The surface this nanobody covers on the bacterial ribonuclease VapC is mostly helical, with a few strand and loop residues alongside. We will compare a series of variants, each against the best design so far. All structures and binding outcomes here are model predictions, and experiments might show something different.

Target: MRAVFADTSYWLALLISKDSLHRKARALSESLRNARVITSEMVLAELLNDCSHRGAALRRTAVLMIGDLRRKMEVLIVPQTSVQFREALSLYEQRDDKRWSLTDCASFQIMRRDRMTQALTHDRHFEQAGFQALLRG

Starting nanobody: EVQLVESGGGVVQPGGSLRLSCAASGFTFSSSAMYWYRQAAGIERELIATIDSEGSTFYVDSVKGRFTISRDNSENTMYLQMNSLRAEDTGLYYCARFDLGYQDGFYWGQGTLVTVSS

Backbone model:
Amino acid sequence: MRAVFADTSYWLALLISKDSLHRKARALSESLRNARVITSEMVLAELLNDCSHRGAALRRTAVLMIGDLRRKMEVLIVPQTSVQFREALSLYEQRDDKRWSLTDCASFQIMRRDRMTQALTHDRHFEQAGFQALLRG
Amino acid sequence: EVQLVESGGGVVQPGGSLRLSCAASGFTFSSSAMYWYRQAAGIERELIATIDSEGSTFYVDSVKGRFTISRDNSENTMYLQMNSLRAEDTGLYYCARFDLGYQDGFYWGQGTLVTVSS
Repeated sequence: MRAVFADTSYWLALLISKDSLHRKARALSESLRNARVITSEMVLAELLNDCSHRGAALRRTAVLMIGDLRRKMEVLIVPQTSVQFREALSLYEQRDDKRWSLTDCASFQIMRRDRMTQALTHDRHFEQAGFQALLRG
Repeated sequence: EVQLVESGGGVVQPGGSLRLSCAASGFTFSSSAMYWYRQAAGIERELIATIDSEGSTFYVDSVKGRFTISRDNSENTMYLQMNSLRAEDTGLYYCARFDLGYQDGFYWGQGTLVTVSS
């Protein structure tokens, strides 16, 4: 069973019909029927923060999507822990030559720990970290 | 197989009422959030109301106070009671649920047409 990491840009592309990546995210979503999708509470926090000022409809839709994701057996939401935060902060400090967000750093460490190589993202930072960014191809 | 079937649309005078139904099958309805969208001619689908698995509701401003969303988990059916209908409420009304691997992350019904004619 294939495992892929889902980043904030993927979730936004799915939720926002006029997002430039909307069609591509839809196609990738279809291809995930038998894949395990892994995301994180830090990614979902980033999503919800982004939705906070985009209107009540999108804000509500994001909350409902997260509720549904928690019930799907093929989706894993990695909980945020103090250890994960400290490890992400260490990588953030170490790579001062990059523009990687703390969320990126946390995501990369989850992916390496679980030996994932593919991410549902348009963010080139994932390619810089050695992963395949599926929304860019 | 997931199915969402809308019904109850029709032609109604301004100020009138309609009740839409969404019959659901192929998934665990009682644990799913459900959505009503509408689409007027030449316009993108817009969210109008939601109901979560615990019965908590949300409405967009344009329908607040006029529309009521509800669900009957024993019948796997969601409803939309539409009162004080206006010409701008005319459009196709869709029920939806979120799912990975189907259109938009959402699975859509076929829609039921509501026409409010003055």

Numbering runs sequentially along each chain, without an antibody scheme, and every swap is in the binder.

We begin in CDR3, where G101 makes a backbone hydrogen bond with target S29. If we swap in G101R, does the binder hold on any differently?

Result: Not really; predicted binding is about the same, so glycine stays. The arginine finds no lasting partner, and binder L100 loses contact with target K72.

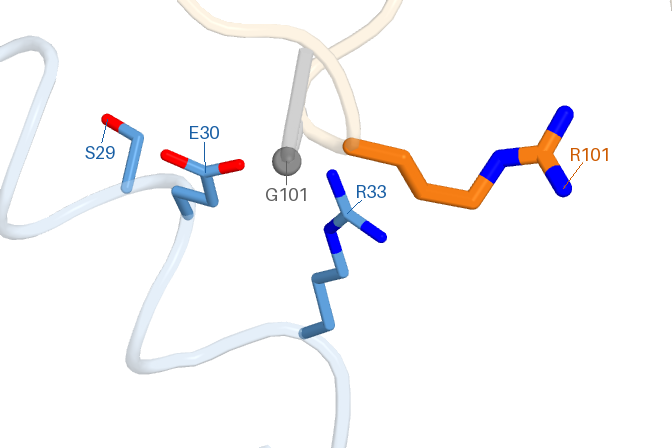
G101R, with the old residue in gray, the new in orange, and target S29, E30 and R33 in blue. Throughout, dashed lines are the polar contacts of just the one model drawn; the discussion ignores those that don't recur across predictions.

F58, in CDR2, rests against target A56, A57 and R60. Is F58P likely to strengthen binding?

Result: No, it probably weakens it greatly, and the binder cannot be placed reliably. Proline removes the aromatic surface and may also distort the backbone.

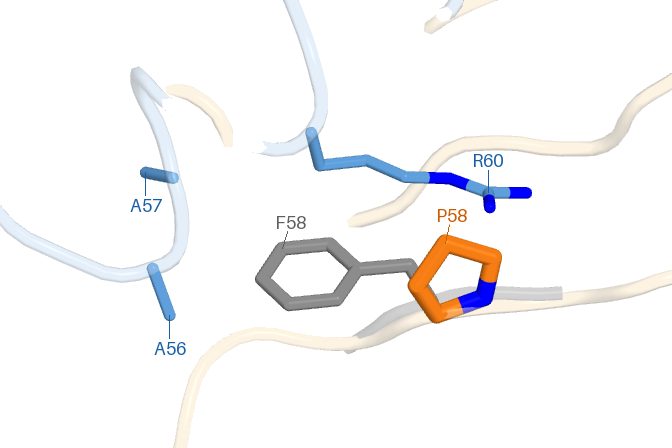
F58P laid onto the earlier design's pose, beside target A56, A57 and R60.

Y35, in CDR1, touches target T61 and L64. Will the target be bound less tightly after Y35V?

Result: Yes, less tightly in the prediction, with an uncertain pose. Valine is presumably too short to reach the helix as tyrosine does.

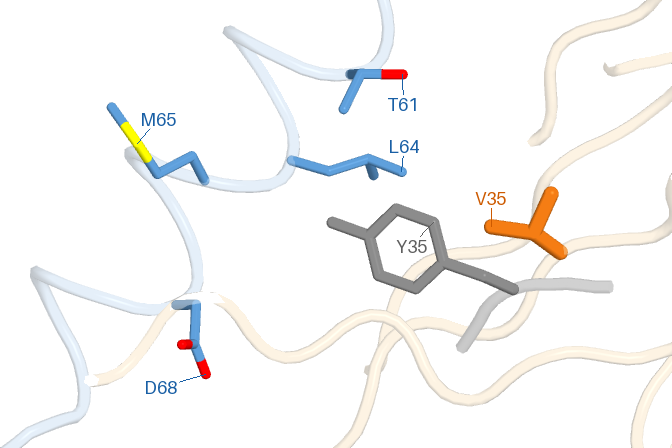
Y35V with target T61, L64, M65 and D68.

S32, also in CDR1, only grazes target D68. Is S32Y worth pursuing for binding?

Result: Not here; predicted binding hardly changes, so serine stays. The tyrosine and binder F98 now meet target D68, while binder L100 lets go of target L69 and K72. The gains and losses may cancel.

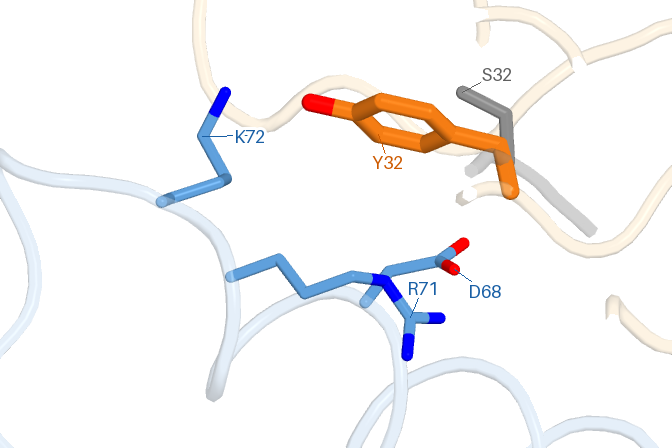
S32Y with target D68, R71 and K72.

D104, in CDR3, lies against target R26 and forms a salt bridge with it. Is the interaction likely to be reinforced by D104L?

Result: No, it is predicted to be undermined, and no clear pose emerges. Leucine has no charge to pair with arginine, which may explain the loss.

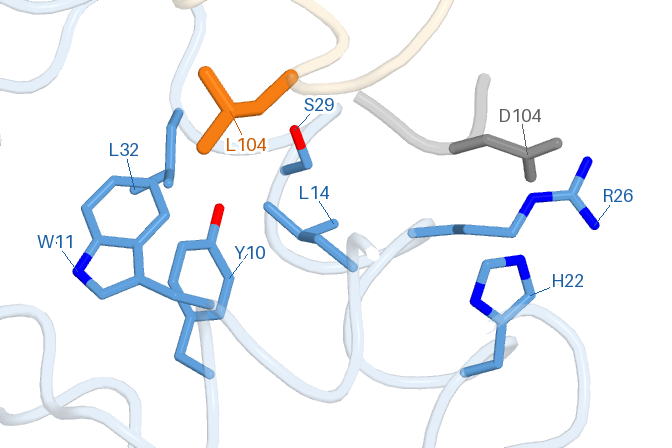
D104L laid onto the earlier design's pose, with target residues including W11, L14 and R26.

L100, in CDR3, sits among target W11, V37, L69 and K72. What does L100N do to affinity?

Result: It lowers predicted affinity sharply and leaves the binder's placement in doubt. Asparagine is similar in size, so the likely trouble is its polar amide in largely hydrophobic surroundings.

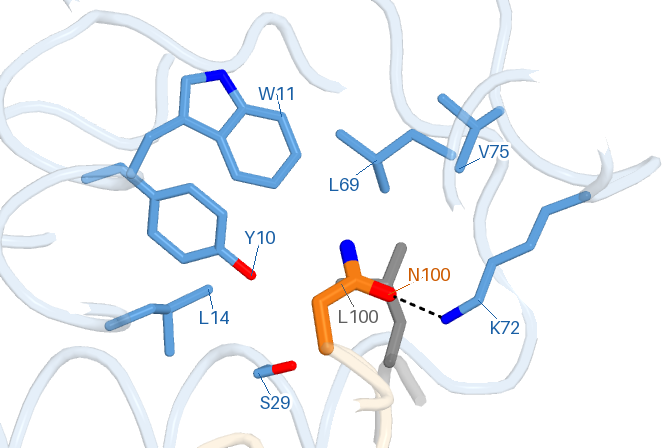
L100N with target residues including W11, L69 and K72.

Return to G101 and its backbone hydrogen bond with target S29. Does the binder hold on differently with G101T?

Result: Yes, it is predicted to lose some hold. The backbone hydrogen bond moves to target R33. Since arginine is tolerated, size alone seems an unlikely cause; threonine's branching next to the backbone may suit this loop poorly.

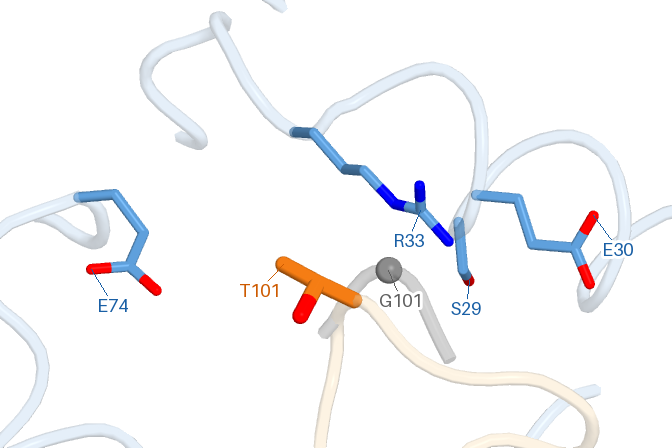
G101T with target S29, E30, R33 and E74.

D104E keeps the charge that pairs with target R26 and lengthens the side chain by one carbon. Is it likely to strengthen binding?

Result: No, predicted binding is far weaker, with no dependable pose. Charge alone appears insufficient; together with the leucine variant, this suggests that aspartate's short reach matters.

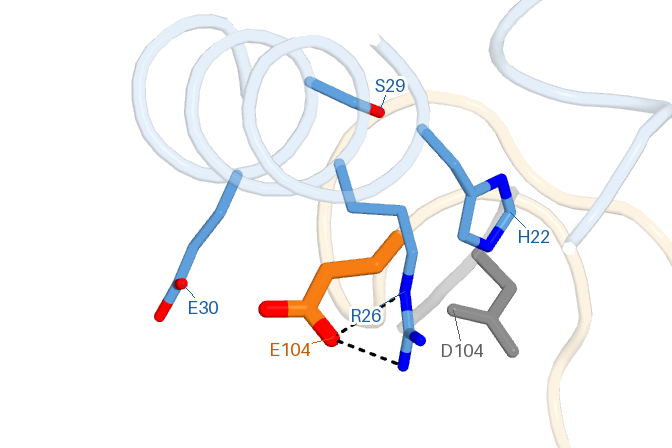
D104E with target H22, R26, S29 and E30.

G101F puts an aromatic ring where glycine offers only its backbone bond to target S29. Will the target be bound less tightly?

Result: No, far more tightly by prediction, and this becomes the best design so far. The ring lies against target L32, R33, V37, K72 and E74, probably burying nonpolar surface in a way that arginine and threonine do not. Elsewhere, binder A33 loses its backbone hydrogen bond to target D68, binder Y35 leaves target T61, and binder R97 is no longer near the like charge of target K72.

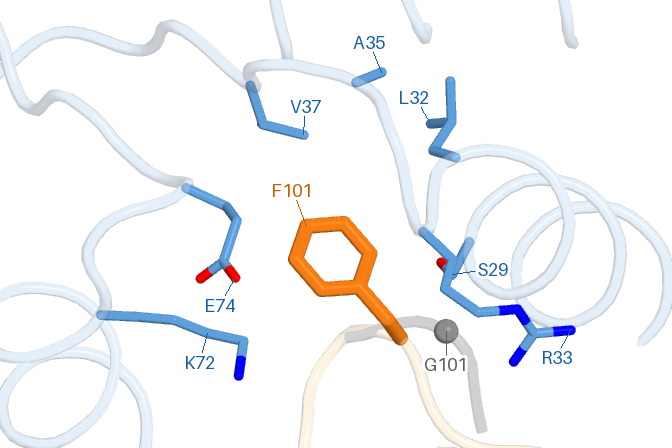
G101F with target residues including L32, R33, V37, K72 and E74.

With F101 carried forward, consider A33 in CDR1, which touches target L64. Is A33R worth pursuing?

Result: No, it is predicted to bind far worse, and its pose is unresolved. There is probably no room for a long, charged side chain where a methyl group meets leucine.

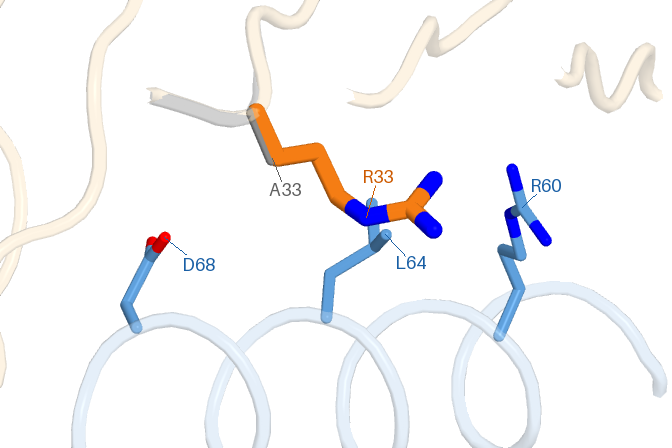
A33R laid onto the earlier design's pose, beside target R60, L64 and D68.

F98, in CDR3, leans on target M65. Is the interaction likely to be reinforced by F98M?

Result: Yes, the prediction has it reinforced, and we keep the swap. Methionine retains the M65 contact, and binder L100 gains target L14 and M65. Binder F101 trades target L32, R33 and V37 for Y10. A flexible side chain may let its neighbours settle more snugly.

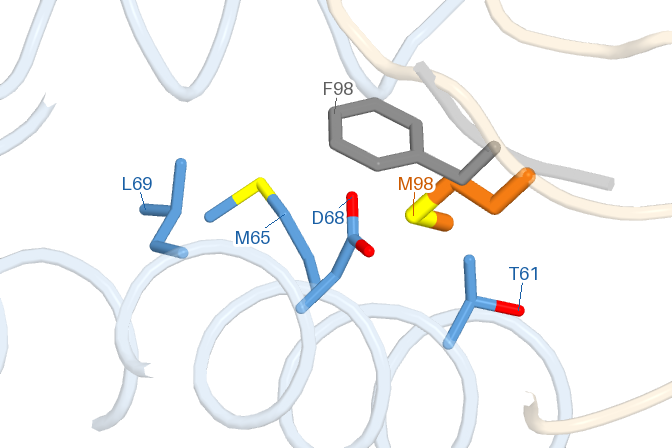
F98M with target T61, M65, D68 and L69.

Next door, D99 forms a salt bridge with target K72. What does D99S do to affinity?

Result: It lowers computed affinity greatly. Serine makes no stable contact, binder L100 loses target W11, and binder F101 loses target E74. Binder F101 and Y102 gain target L69 and R33 respectively, apparently too little to compensate. The salt bridge may help position the loop.

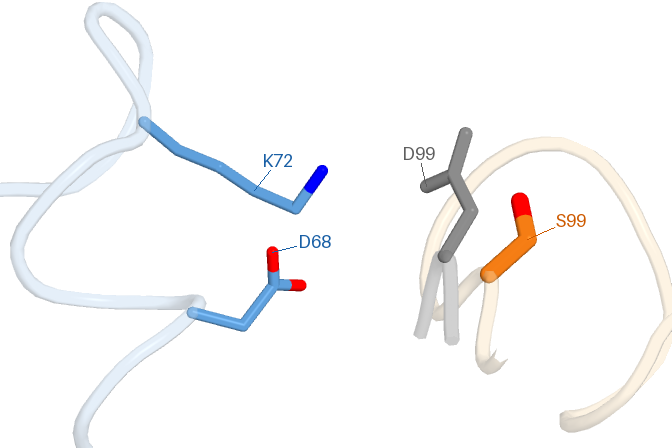
D99S with target D68 and K72.

Now take S32Y, E54R and Q103R together. In the current design, S32 in CDR1 and E54 in CDR2 have no consistent partner, while Q103 in CDR3 brushes target R26 and E30. Does the binder hold on any differently?

Result: Yes, it is predicted to hold on better, and all three swaps are carried forward. Y32 rests on target R71, R54 remains unengaged, and R103 only skims target R26. The new packing or the more positive charge might help, but no single swap can take the credit, and S32Y alone is neutral in the starting design.

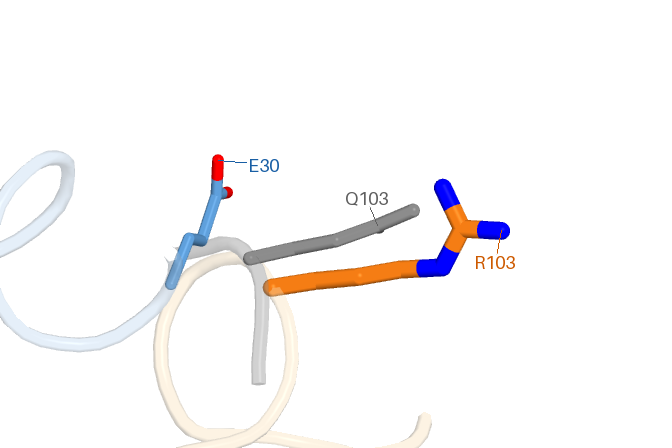
Q103R with target E30.

F58 still covers target A56, A57 and R60. Is F58W likely to strengthen binding?

Result: No, it is predicted to be about neutral, so phenylalanine stays. Tryptophan touches the same residues, suggesting that either aromatic side chain covers this patch adequately.

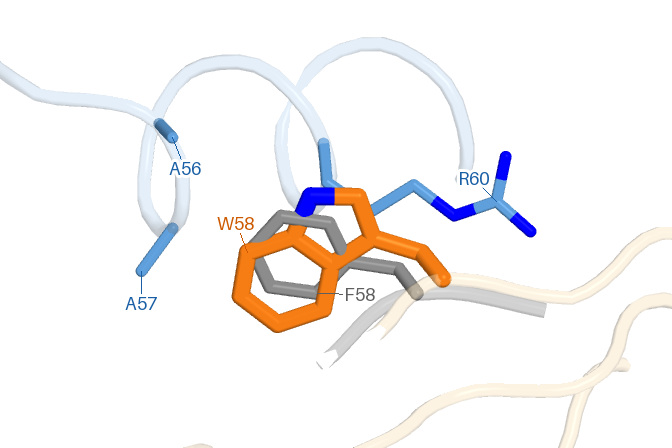
F58W with target A56, A57 and R60.

G105, in CDR3, makes only glancing contact with target R26. Will the target be bound less tightly after G105D?

Result: Yes, much less tightly in the model. Both D105 and binder D104 form salt bridges with target R26, and binder F101 exchanges target L14 for V37. However, binder L100 loses its backbone hydrogen bonds to target R26 and D68. Glycine may allow a loop shape worth more than the added charge pairs.

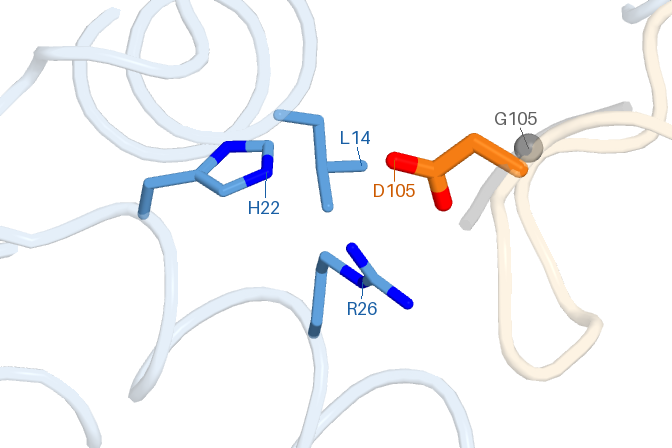
G105D with target L14, H22 and R26.

F58D replaces the ring lying on target A56, A57 and R60 with a small acid. Is it worth pursuing?

Result: No, modelled binding is far worse, without a trustworthy pose. Despite the nearby arginine, this patch seems to need the broad nonpolar face that phenylalanine and tryptophan share.

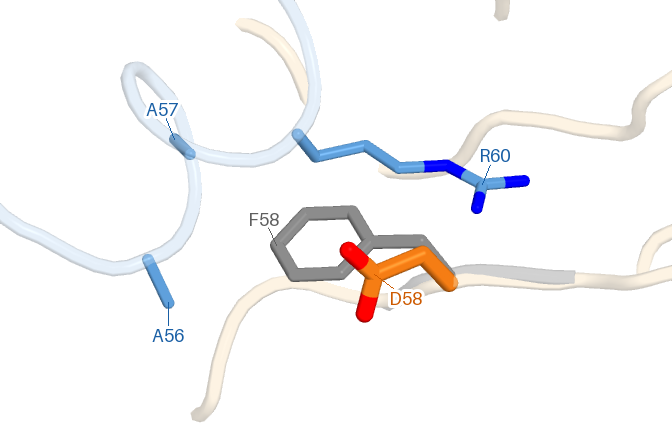
F58D laid onto the earlier design's pose, beside target A56, A57 and R60.

In CDR2, T50 hydrogen-bonds to target R60 and touches target L64, while T57 just reaches R60. In CDR3, D104 now makes a backbone hydrogen bond with target R26. Is the interaction likely to be reinforced by T50D, T57D and D104E together?

Result: No, it is predicted to be badly undermined. D50 keeps target L64 and forms a salt bridge with R60, but D57 still only grazes R60, and E104 merely brushes target R26 and E30. Binder S56 and F101 gain contacts, while binder L47 loses target A57, and binder M98 and L100 lose target D68. D104E is a plausible culprit, given its effect alone in the starting design, though this variant does not isolate it.

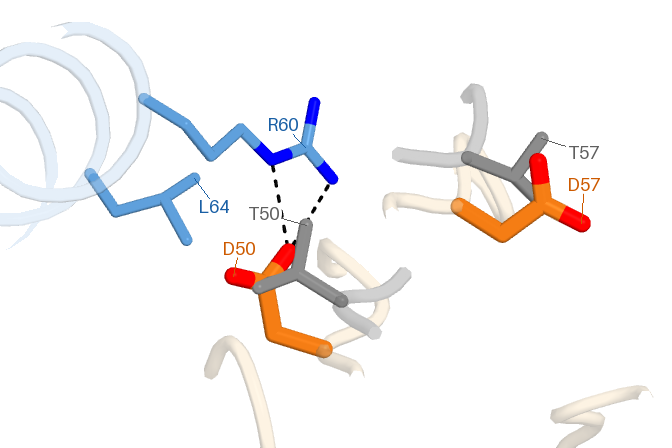
T50D and T57D with target R60 and L64.

The best design overall carries S32Y, E54R, F98M, G101F and Q103R. It ranks far above the start, and its interface is predicted with confidence.

Its sequence: EVQLVESGGGVVQPGGSLRLSCAASGFTFSSYAMYWYRQAAGIERELIATIDSRGSTFYVDSVKGRFTISRDNSENTMYLQMNSLRAEDTGLYYCARMDLFYRDGFYWGQGTLVTVSS

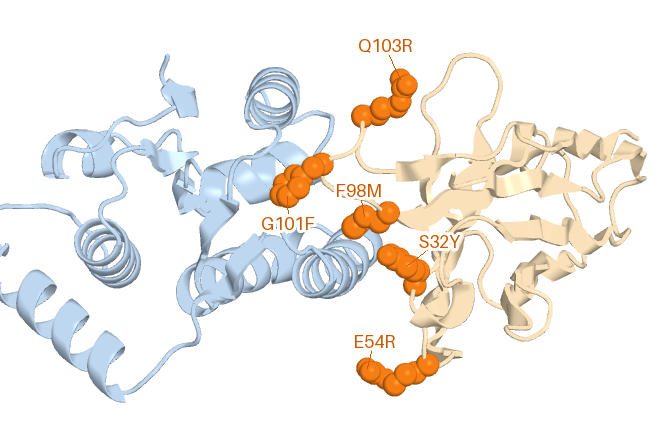
The final complex, with the target in pale blue, the binder in pale orange, and side chains that differ from the start as orange spheres.

So what does this target want from a binder? The predictions favor a hydrophobic stretch of CDR3: flexible M98 on target M65 and D68, L100 on target W11, L14, M65 and L69, and aromatic F101 on target Y10, W11, L14, K72, E74 and V75. Around these, they favor D99 paired with target K72, the short D104 beside target R26, and glycine at 105. Outside CDR3, they favor an aromatic ring at binder position 58 over target A56, A57 and R60, with small A33 and larger Y35 against target L64. Binder T50 and S56 hydrogen-bond to target R60, and binder Y32 meets target R71, though their separate benefits are unestablished.

The predictions argue against a polar residue at binder position 100, threonine at 101, proline or aspartate at 58, arginine at 33, a shortened side chain at 35, and replacing the aspartates at 99 and 104. They also caution against adding acids simply because a target arginine is near, since a variant can gain a salt bridge and still rank far worse.